Substitutions in a nanobody designed against PatD

The starting design was a 122-residue nanobody (VHH), modelled against the helical face of the bacterial heterocyst frequency control protein PatD.

PatD sequence: MLPTLHQNAYQKLLTLLRGLREQLDSPNSRVTVIQEKFQQIQQVFQEEVMLLESDELEGTFASHFQSMQTEMHRALRLLGTDILFLRSSKQAATSEQRLAAIRDRVDNSIGFCQAILTFESE

Starting nanobody: QVQLQESGGGLVQAGGSLRLSCAASGNISNIKSMGWYRQAPGKERELVAGIVLDVLKIYADSVKGRFTISRDNAKNTVYLQMNSLKPEDTAVYYCAVLPNYNLYRAGGNAYWGQGTQVTVSS

A model of the two together, with the target as the first chain:
Amino acid sequence: MLPTLHQNAYQKLLTLLRGLREQLDSPNSRVTVIQEKFQQIQQVFQEEVMLLESDELEGTFASHFQSMQTEMHRALRLLGTDILFLRSSKQAATSEQRLAAIRDRVDNSIGFCQAILTFESE
Amino acid sequence: QVQLQESGGGLVQAGGSLRLSCAASGNISNIKSMGWYRQAPGKERELVAGIVLDVLKIYADSVKGRFTISRDNAKNTVYLQMNSLKPEDTAVYYCAVLPNYNLYRAGGNAYWGQGTQVTVSS
Repeated sequence: MLPTLHQNAYQKLLTLLRGLREQLDSPNSRVTVIQEKFQQIQQVFQEEVMLLESDELEGTFASHFQSMQTEMHRALRLLGTDILFLRSSKQAATSEQRLAAIRDRVDNSIGFCQAILTFESE
Repeated sequence: QVQLQESGGGLVQAGGSLRLSCAASGNISNIKSMGWYRQAPGKERELVAGIVLDVLKIYADSVKGRFTISRDNAKNTVYLQMNSLKPEDTAVYYCAVLPNYNLYRAGGNAYWGQGTQVTVSS
């Protein structure tokens, strides 16, 4: 079970990721709205999630926490790159392929947050 | 290419125990999460237990306290210890490995075993 500060940060991130996921399914979704929602995700990650410390976490979980933070950072960097390439897409088929990839990355990040928020402490 | 070999299913009386095994081989370096799923007749397949990044263990509410997931990294094998079995646990159990963290939406990106039948008689 996570400390309250850690829970609140990851829950905020999860909520924003779900909001982006819904936007990606909207008809006529605009790239600028997708980018704005992603910028909110980046801000919460940088200002709240990356500042979380492992000092008060349980032993085995604490030893892996920095690796999990690094993995989440990498996932968001890759998502940002895919969203950037969506802005440059002019063809419908290419845009749909990029949107599918973006949906997969967002779903992966949601799954990661869910696992962190719901794991069983030993 | 990942190959999964499941074993350990069978017929057991209510209150009994079974241990399922899933051995992974092939190009396993990109695996990020592993899970056990089950599908009863007429129902959708559901996540039973999972491991993310070798550290986060998650369980369905219906099996908490009765089932334990574990992993032997040296053998690339994941186990599901099932104790206090109930007739409602009767299903085909599937092992899956994923190159991502999305255990709750495992689908086209997952590698699946062929399944092993678990039958719990009353």

Numbering runs sequentially along each chain, with no antibody scheme. The nanobody's CDR2 lay across a largely hydrophobic patch that included PatD's M68, F112, A115, I116 and F119, while its framework residue K64 formed a salt bridge with PatD's E120. From CDR3, Y101 reached PatD's E71, N108 and F112, and R105 paired with PatD's D107. All structures and binding effects here are computed predictions, and experiments might show something different.

In the first trial, Y101R in CDR3 was predicted to weaken binding. The tyrosine had hydrogen-bonded to PatD's E71 and rested against N108 and F112. Arginine might in principle pair with a glutamate, but no reliable pose emerged, perhaps because a flexible, charged side chain covers the F112 ring poorly.

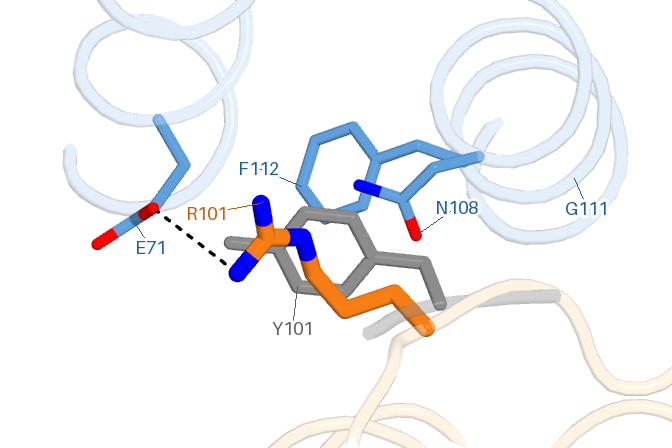
Y101R beside PatD's E71, N108, G111 and F112, with the old side chain gray, the new one orange and target residues blue. Each close-up shows one of several predicted models, with close polar atoms joined by dashes; a bond that most other predictions lack is treated as absent in the text.

L56F, in CDR2, was disfavored by the calculation. The leucine had nestled among PatD's F61, M68, A115, I116 and F119, and with phenylalanine the nanobody could not be placed with confidence. A rigid ring was probably too bulky for this hollow.

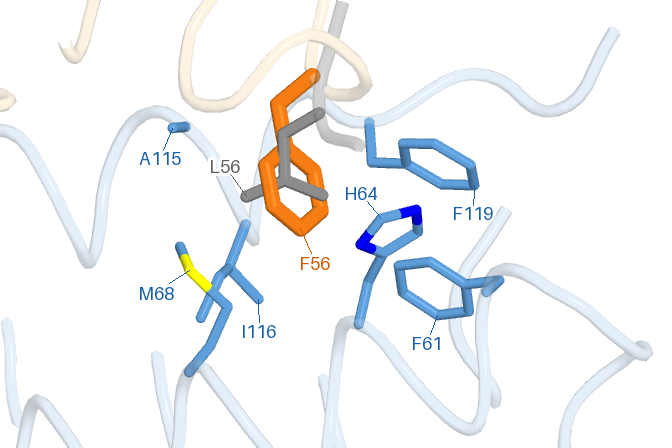
L56F with PatD's F61, H64, M68, A115, I116 and F119.

Y101F+N109K was predicted to strengthen binding and became the working design. Phenylalanine gave up the hydrogen bond to PatD's E71 but kept the other contacts, including a backbone hydrogen bond to N108. The nanobody's K32, in CDR1, now formed a salt bridge with E71, and the new K109 formed one with PatD's D104, where asparagine had made no lasting contact. The gain could not be assigned to either substitution alone.

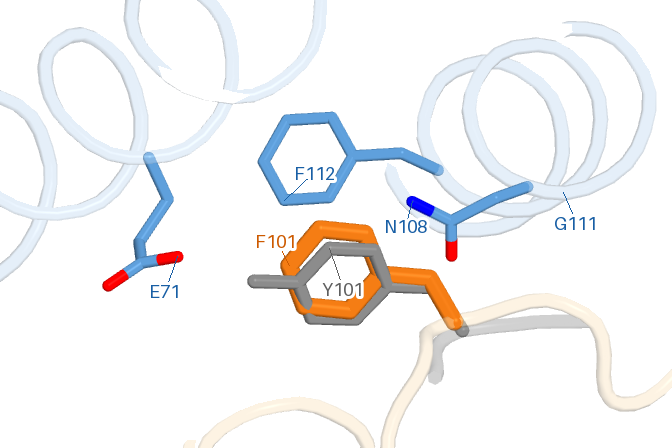
Y101F with PatD's E71, N108, G111 and F112.

Y59R+F101S+Y104R was computed to be strongly unfavorable, and left no dependable pose. It replaced aromatic rings that had lain against PatD's E120, F112 and Q114, respectively, with polar or charged groups. Losing so much flat contact surface at once was a plausible cause.

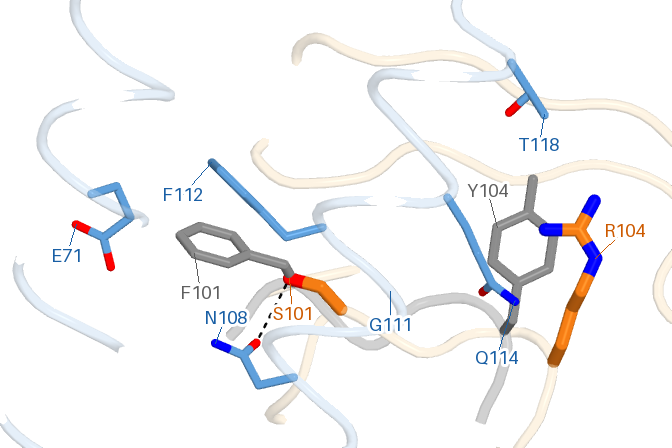
F101S and Y104R with PatD's E71, N108, G111, F112, Q114 and T118.

K57A was predicted to be deleterious. This CDR2 residue held PatD's E120 through a hydrogen bond between backbones, which alanine preserved, so the contacts did not explain the result. The lysine's charge may have helped near the target's acidic C-terminus.

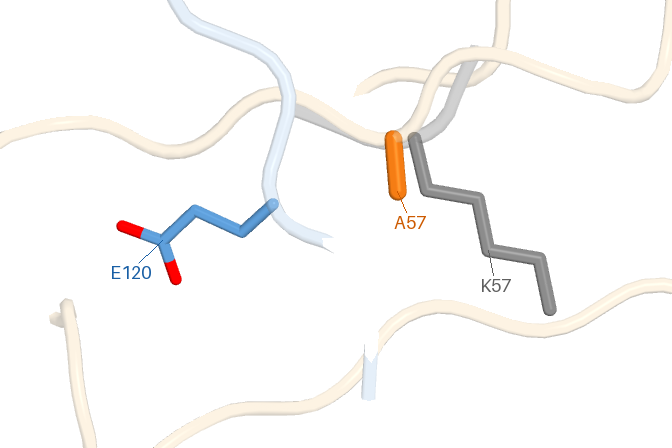
K57A with PatD's E120.

The calculation also disfavored N100Y in CDR3. Asparagine had only grazed PatD's N108, and the larger tyrosine did no more. The nanobody's N102 and R105 gained contacts with PatD's D107, leaving the penalty without an evident structural cause.

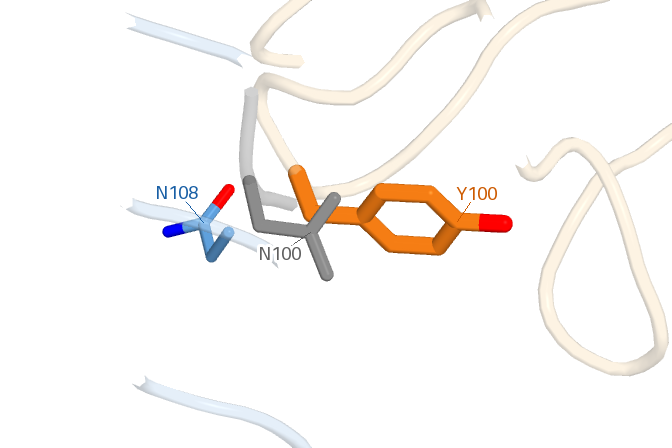
N100Y with PatD's N108.

V55F+F101Y+A106P was computed to be favorable and was carried forward. In CDR2, F55 lay against PatD's F61 and H64, dropping the valine's contact with M68. The restored Y101 again hydrogen-bonded to PatD's E71, while the salt bridge from the nanobody's K32 disappeared. Position 106 made no steady target contact before or after, although proline may have stiffened CDR3. The individual contributions were not separable.

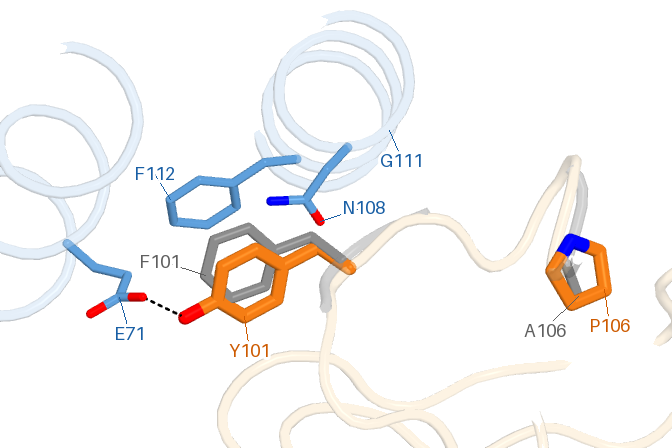
F101Y and A106P with PatD's E71, N108, G111 and F112.

N100Y+Y101I+Y104L was predicted to weaken binding greatly. Y100 did not engage the target, I101 still touched PatD's E71 and F112 but lost N108, and position 104 moved from PatD's Q114 to D107. The whole nanobody shifted, breaking the backbone hydrogen bond between its K57 and PatD's E120. Changes in CDR3 thus appeared to unseat CDR2 as well.

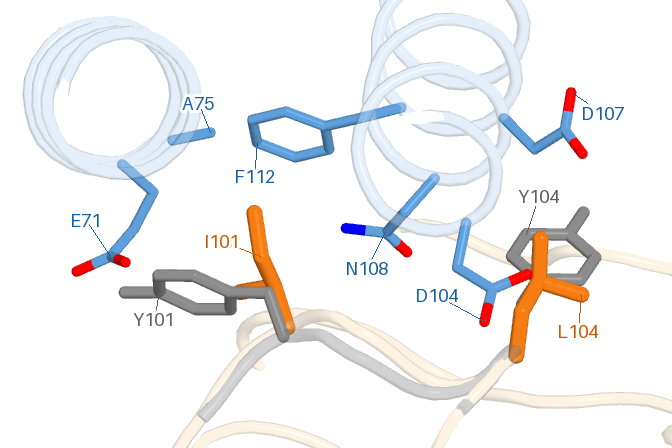
Y101I and Y104L, with the old binder laid onto the new pose, beside PatD's E71, A75, D104, D107, N108 and F112.

Y59L was predicted to be neutral and was not kept. Leucine leaned on PatD's E120 as tyrosine had, although the nanobody's neighboring I58 lost touch with F119. This CDR2 position apparently did not require an aromatic ring.

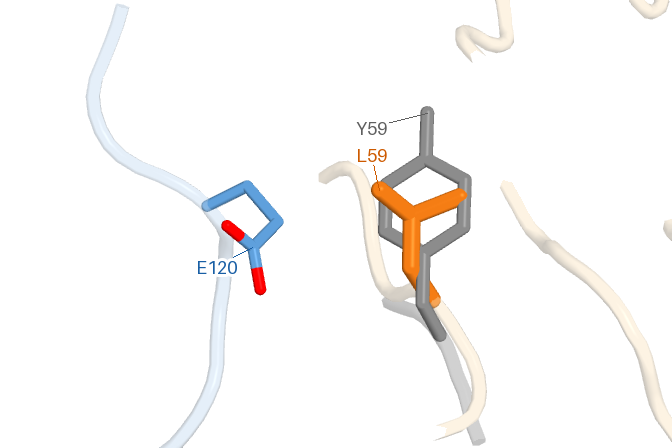
Y59L with PatD's E120.

I58W+Y59L was computed to be unfavorable. Tryptophan kept the isoleucine's contact with PatD's F119 but not with A115. L59 came away from PatD's E120, and the nanobody's K64 lost its salt bridge there. Since Y59L alone had been tolerated, the likely cause was the large indole displacing this edge of the interface.

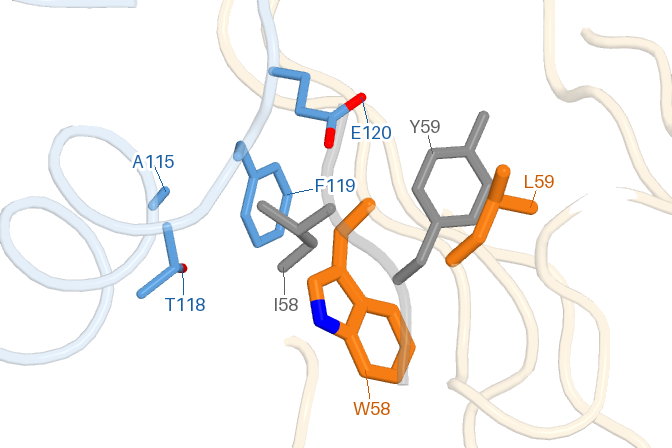
I58W and Y59L with PatD's A115, T118, F119 and E120.

L56A was strongly disfavored by the calculation. In the working design the leucine touched PatD's A115, I116 and F119, whereas alanine reached only F119, and the nanobody's F55 and I58 also lost hydrophobic contacts. Together with L56F, this suggested a pocket that leucine filled, alanine left partly empty and phenylalanine crowded.

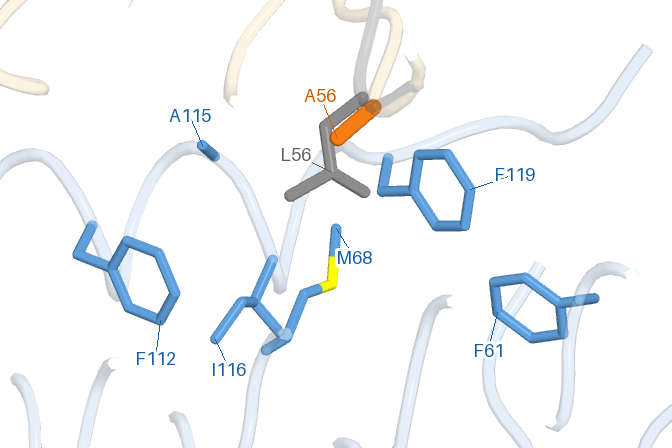
L56A with PatD's F61, M68, F112, A115, I116 and F119.

L53N, also in CDR2, was predicted to be deleterious. Leucine had pressed against PatD's F112, which asparagine merely brushed. A polar amide was probably a poor cover for that ring, and a new hydrogen bond from the nanobody's N102 to the backbone of PatD's N108 did not compensate.

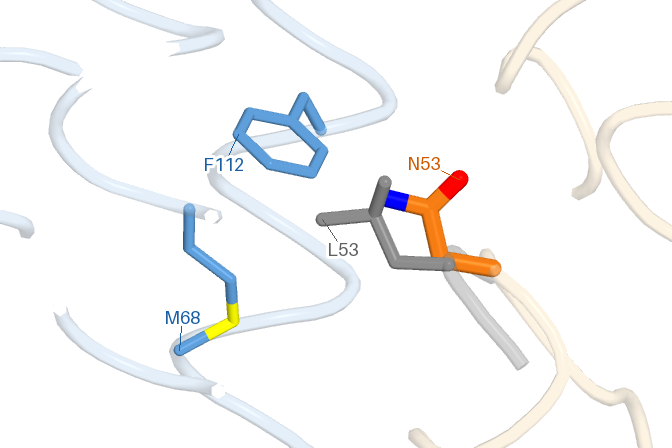
L53N with PatD's M68 and F112.

F55I was predicted to weaken binding. Isoleucine retained PatD's H64 and exchanged F61 for M68. The contact remained largely nonpolar, so the loss may have reflected the broader, flatter surface that phenylalanine had offered to the histidine and its surroundings.

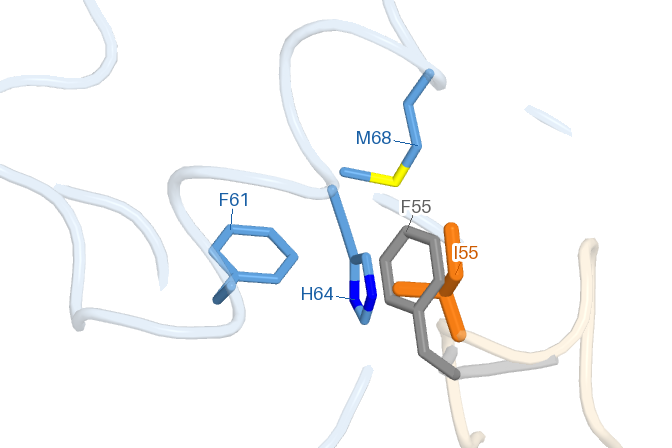
F55I with PatD's F61, H64 and M68.

Y101L was predicted to be beneficial and gave the next working design. Leucine kept the contacts with PatD's E71, N108 and F112, including the backbone hydrogen bond to N108. As the tyrosine's hydrogen bond to E71 went, the nanobody's K32 regained its salt bridge there, its L53 reached E71 and its F55 reached S67. A smaller hydrophobic side chain may have covered F112 while letting its neighbors settle closer.

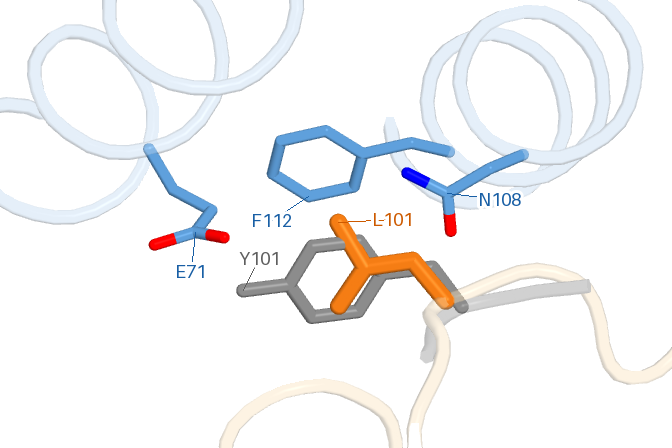
Y101L with PatD's E71, N108 and F112.

P99K+R105Y, both in CDR3, left predicted binding about the same and was set aside. Position 99 stayed clear of the target. Replacing R105 removed a salt bridge with PatD's D107 but also a like-charge approach to R21, and these effects may have cancelled. A regained salt bridge between the nanobody's K109 and PatD's D104 could also have offset the loss.

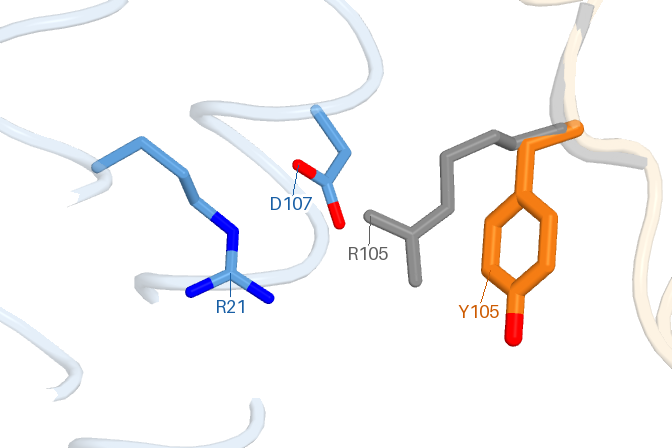
R105Y with PatD's R21 and D107.

K32T+F55M+I58T was computed to be highly unfavorable, and the pose became uncertain. It removed the lysine paired with PatD's E71, the ring over H64, S67 and M68, and the isoleucine against A115 and F119. Any of these losses could have contributed.

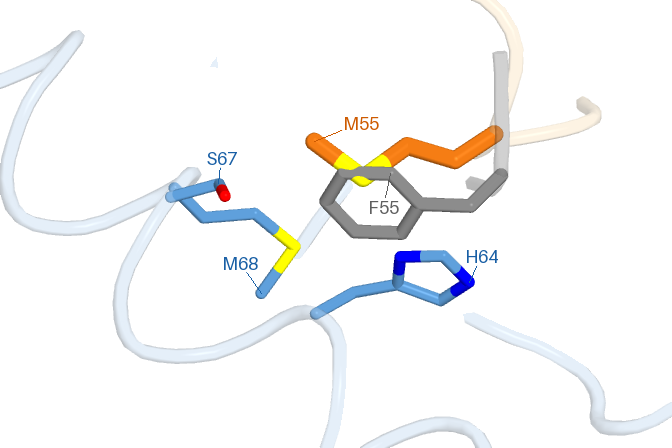
F55M with PatD's H64, S67 and M68.

I28L+N100S+L101Y was disfavored by the calculation. Position 28, in CDR1, remained away from the target, and serine skimmed PatD's N108 as asparagine had. Y101 recovered its hydrogen bond to PatD's E71, but the nanobody's F55 lost S67 and its Y104 lost a hydrogen bond to T118. This agreed with the earlier preference for leucine at 101, though the other substitutions may have mattered.

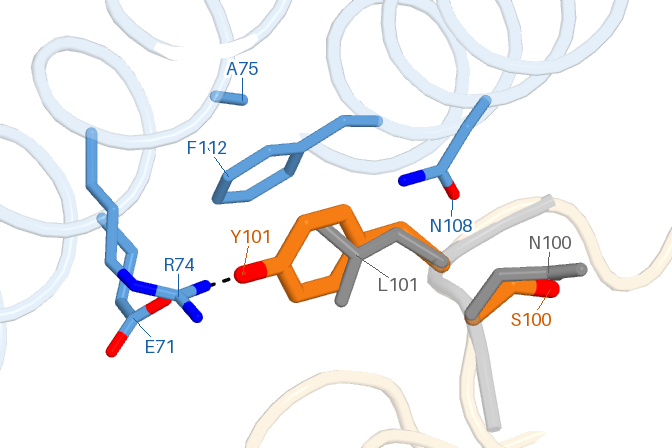
L101Y and N100S with PatD's E71, R74, A75, N108 and F112.

F55L was predicted to weaken binding. Phenylalanine had spanned PatD's H64, S67 and M68, while leucine touched only H64. As with isoleucine, a smaller aliphatic side chain seemed unable to stand in for the ring.

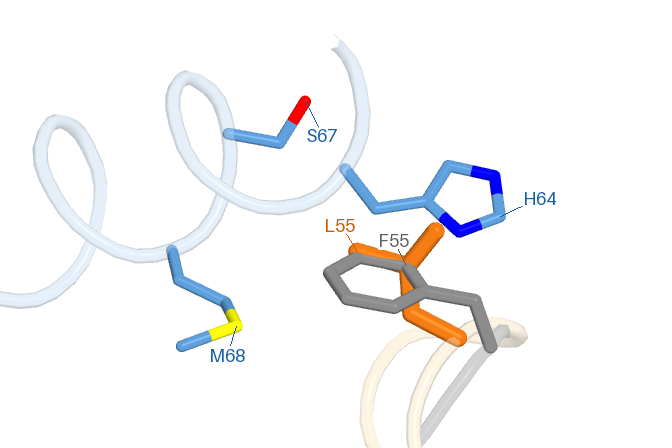
F55L with PatD's H64, S67 and M68.

The best design overall therefore carried V55F+Y101L+A106P+N109K. Its interface was modelled with confidence, and it was predicted to bind far better than the starting nanobody.

Final nanobody: QVQLQESGGGLVQAGGSLRLSCAASGNISNIKSMGWYRQAPGKERELVAGIVLDFLKIYADSVKGRFTISRDNAKNTVYLQMNSLKPEDTAVYYCAVLPNLNLYRPGGKAYWGQGTQVTVSS

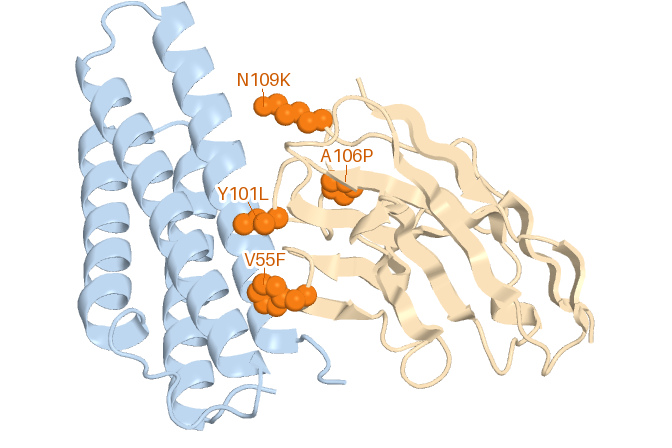
The final complex, with PatD pale blue, the nanobody pale orange and the side chains that differ from the start as orange spheres.

Overall, the predictions favored a closely fitted hydrophobic cover for PatD's M68, F112, A115, I116 and F119. On the nanobody, that meant leucine at 53 and 56, isoleucine at 58, and phenylalanine at 55 over the target's H64. At 101, leucine was preferred to tyrosine despite giving up a hydrogen bond. Around this core, the favored design met the target's acidic residues with lysines, pairing K32 with E71, K57 with E122 and K64 with E120, while its Y104 lay along PatD's Q114 and T118. Positions 59 and 105 appeared more permissive, and the separate value of P106 and K109 remained unresolved. The calculations argued against enlarging or shrinking L56, adding bulk at 58 or 100, trimming F55 or K57, and putting polar or charged side chains at 53 or 101, against the target's F112.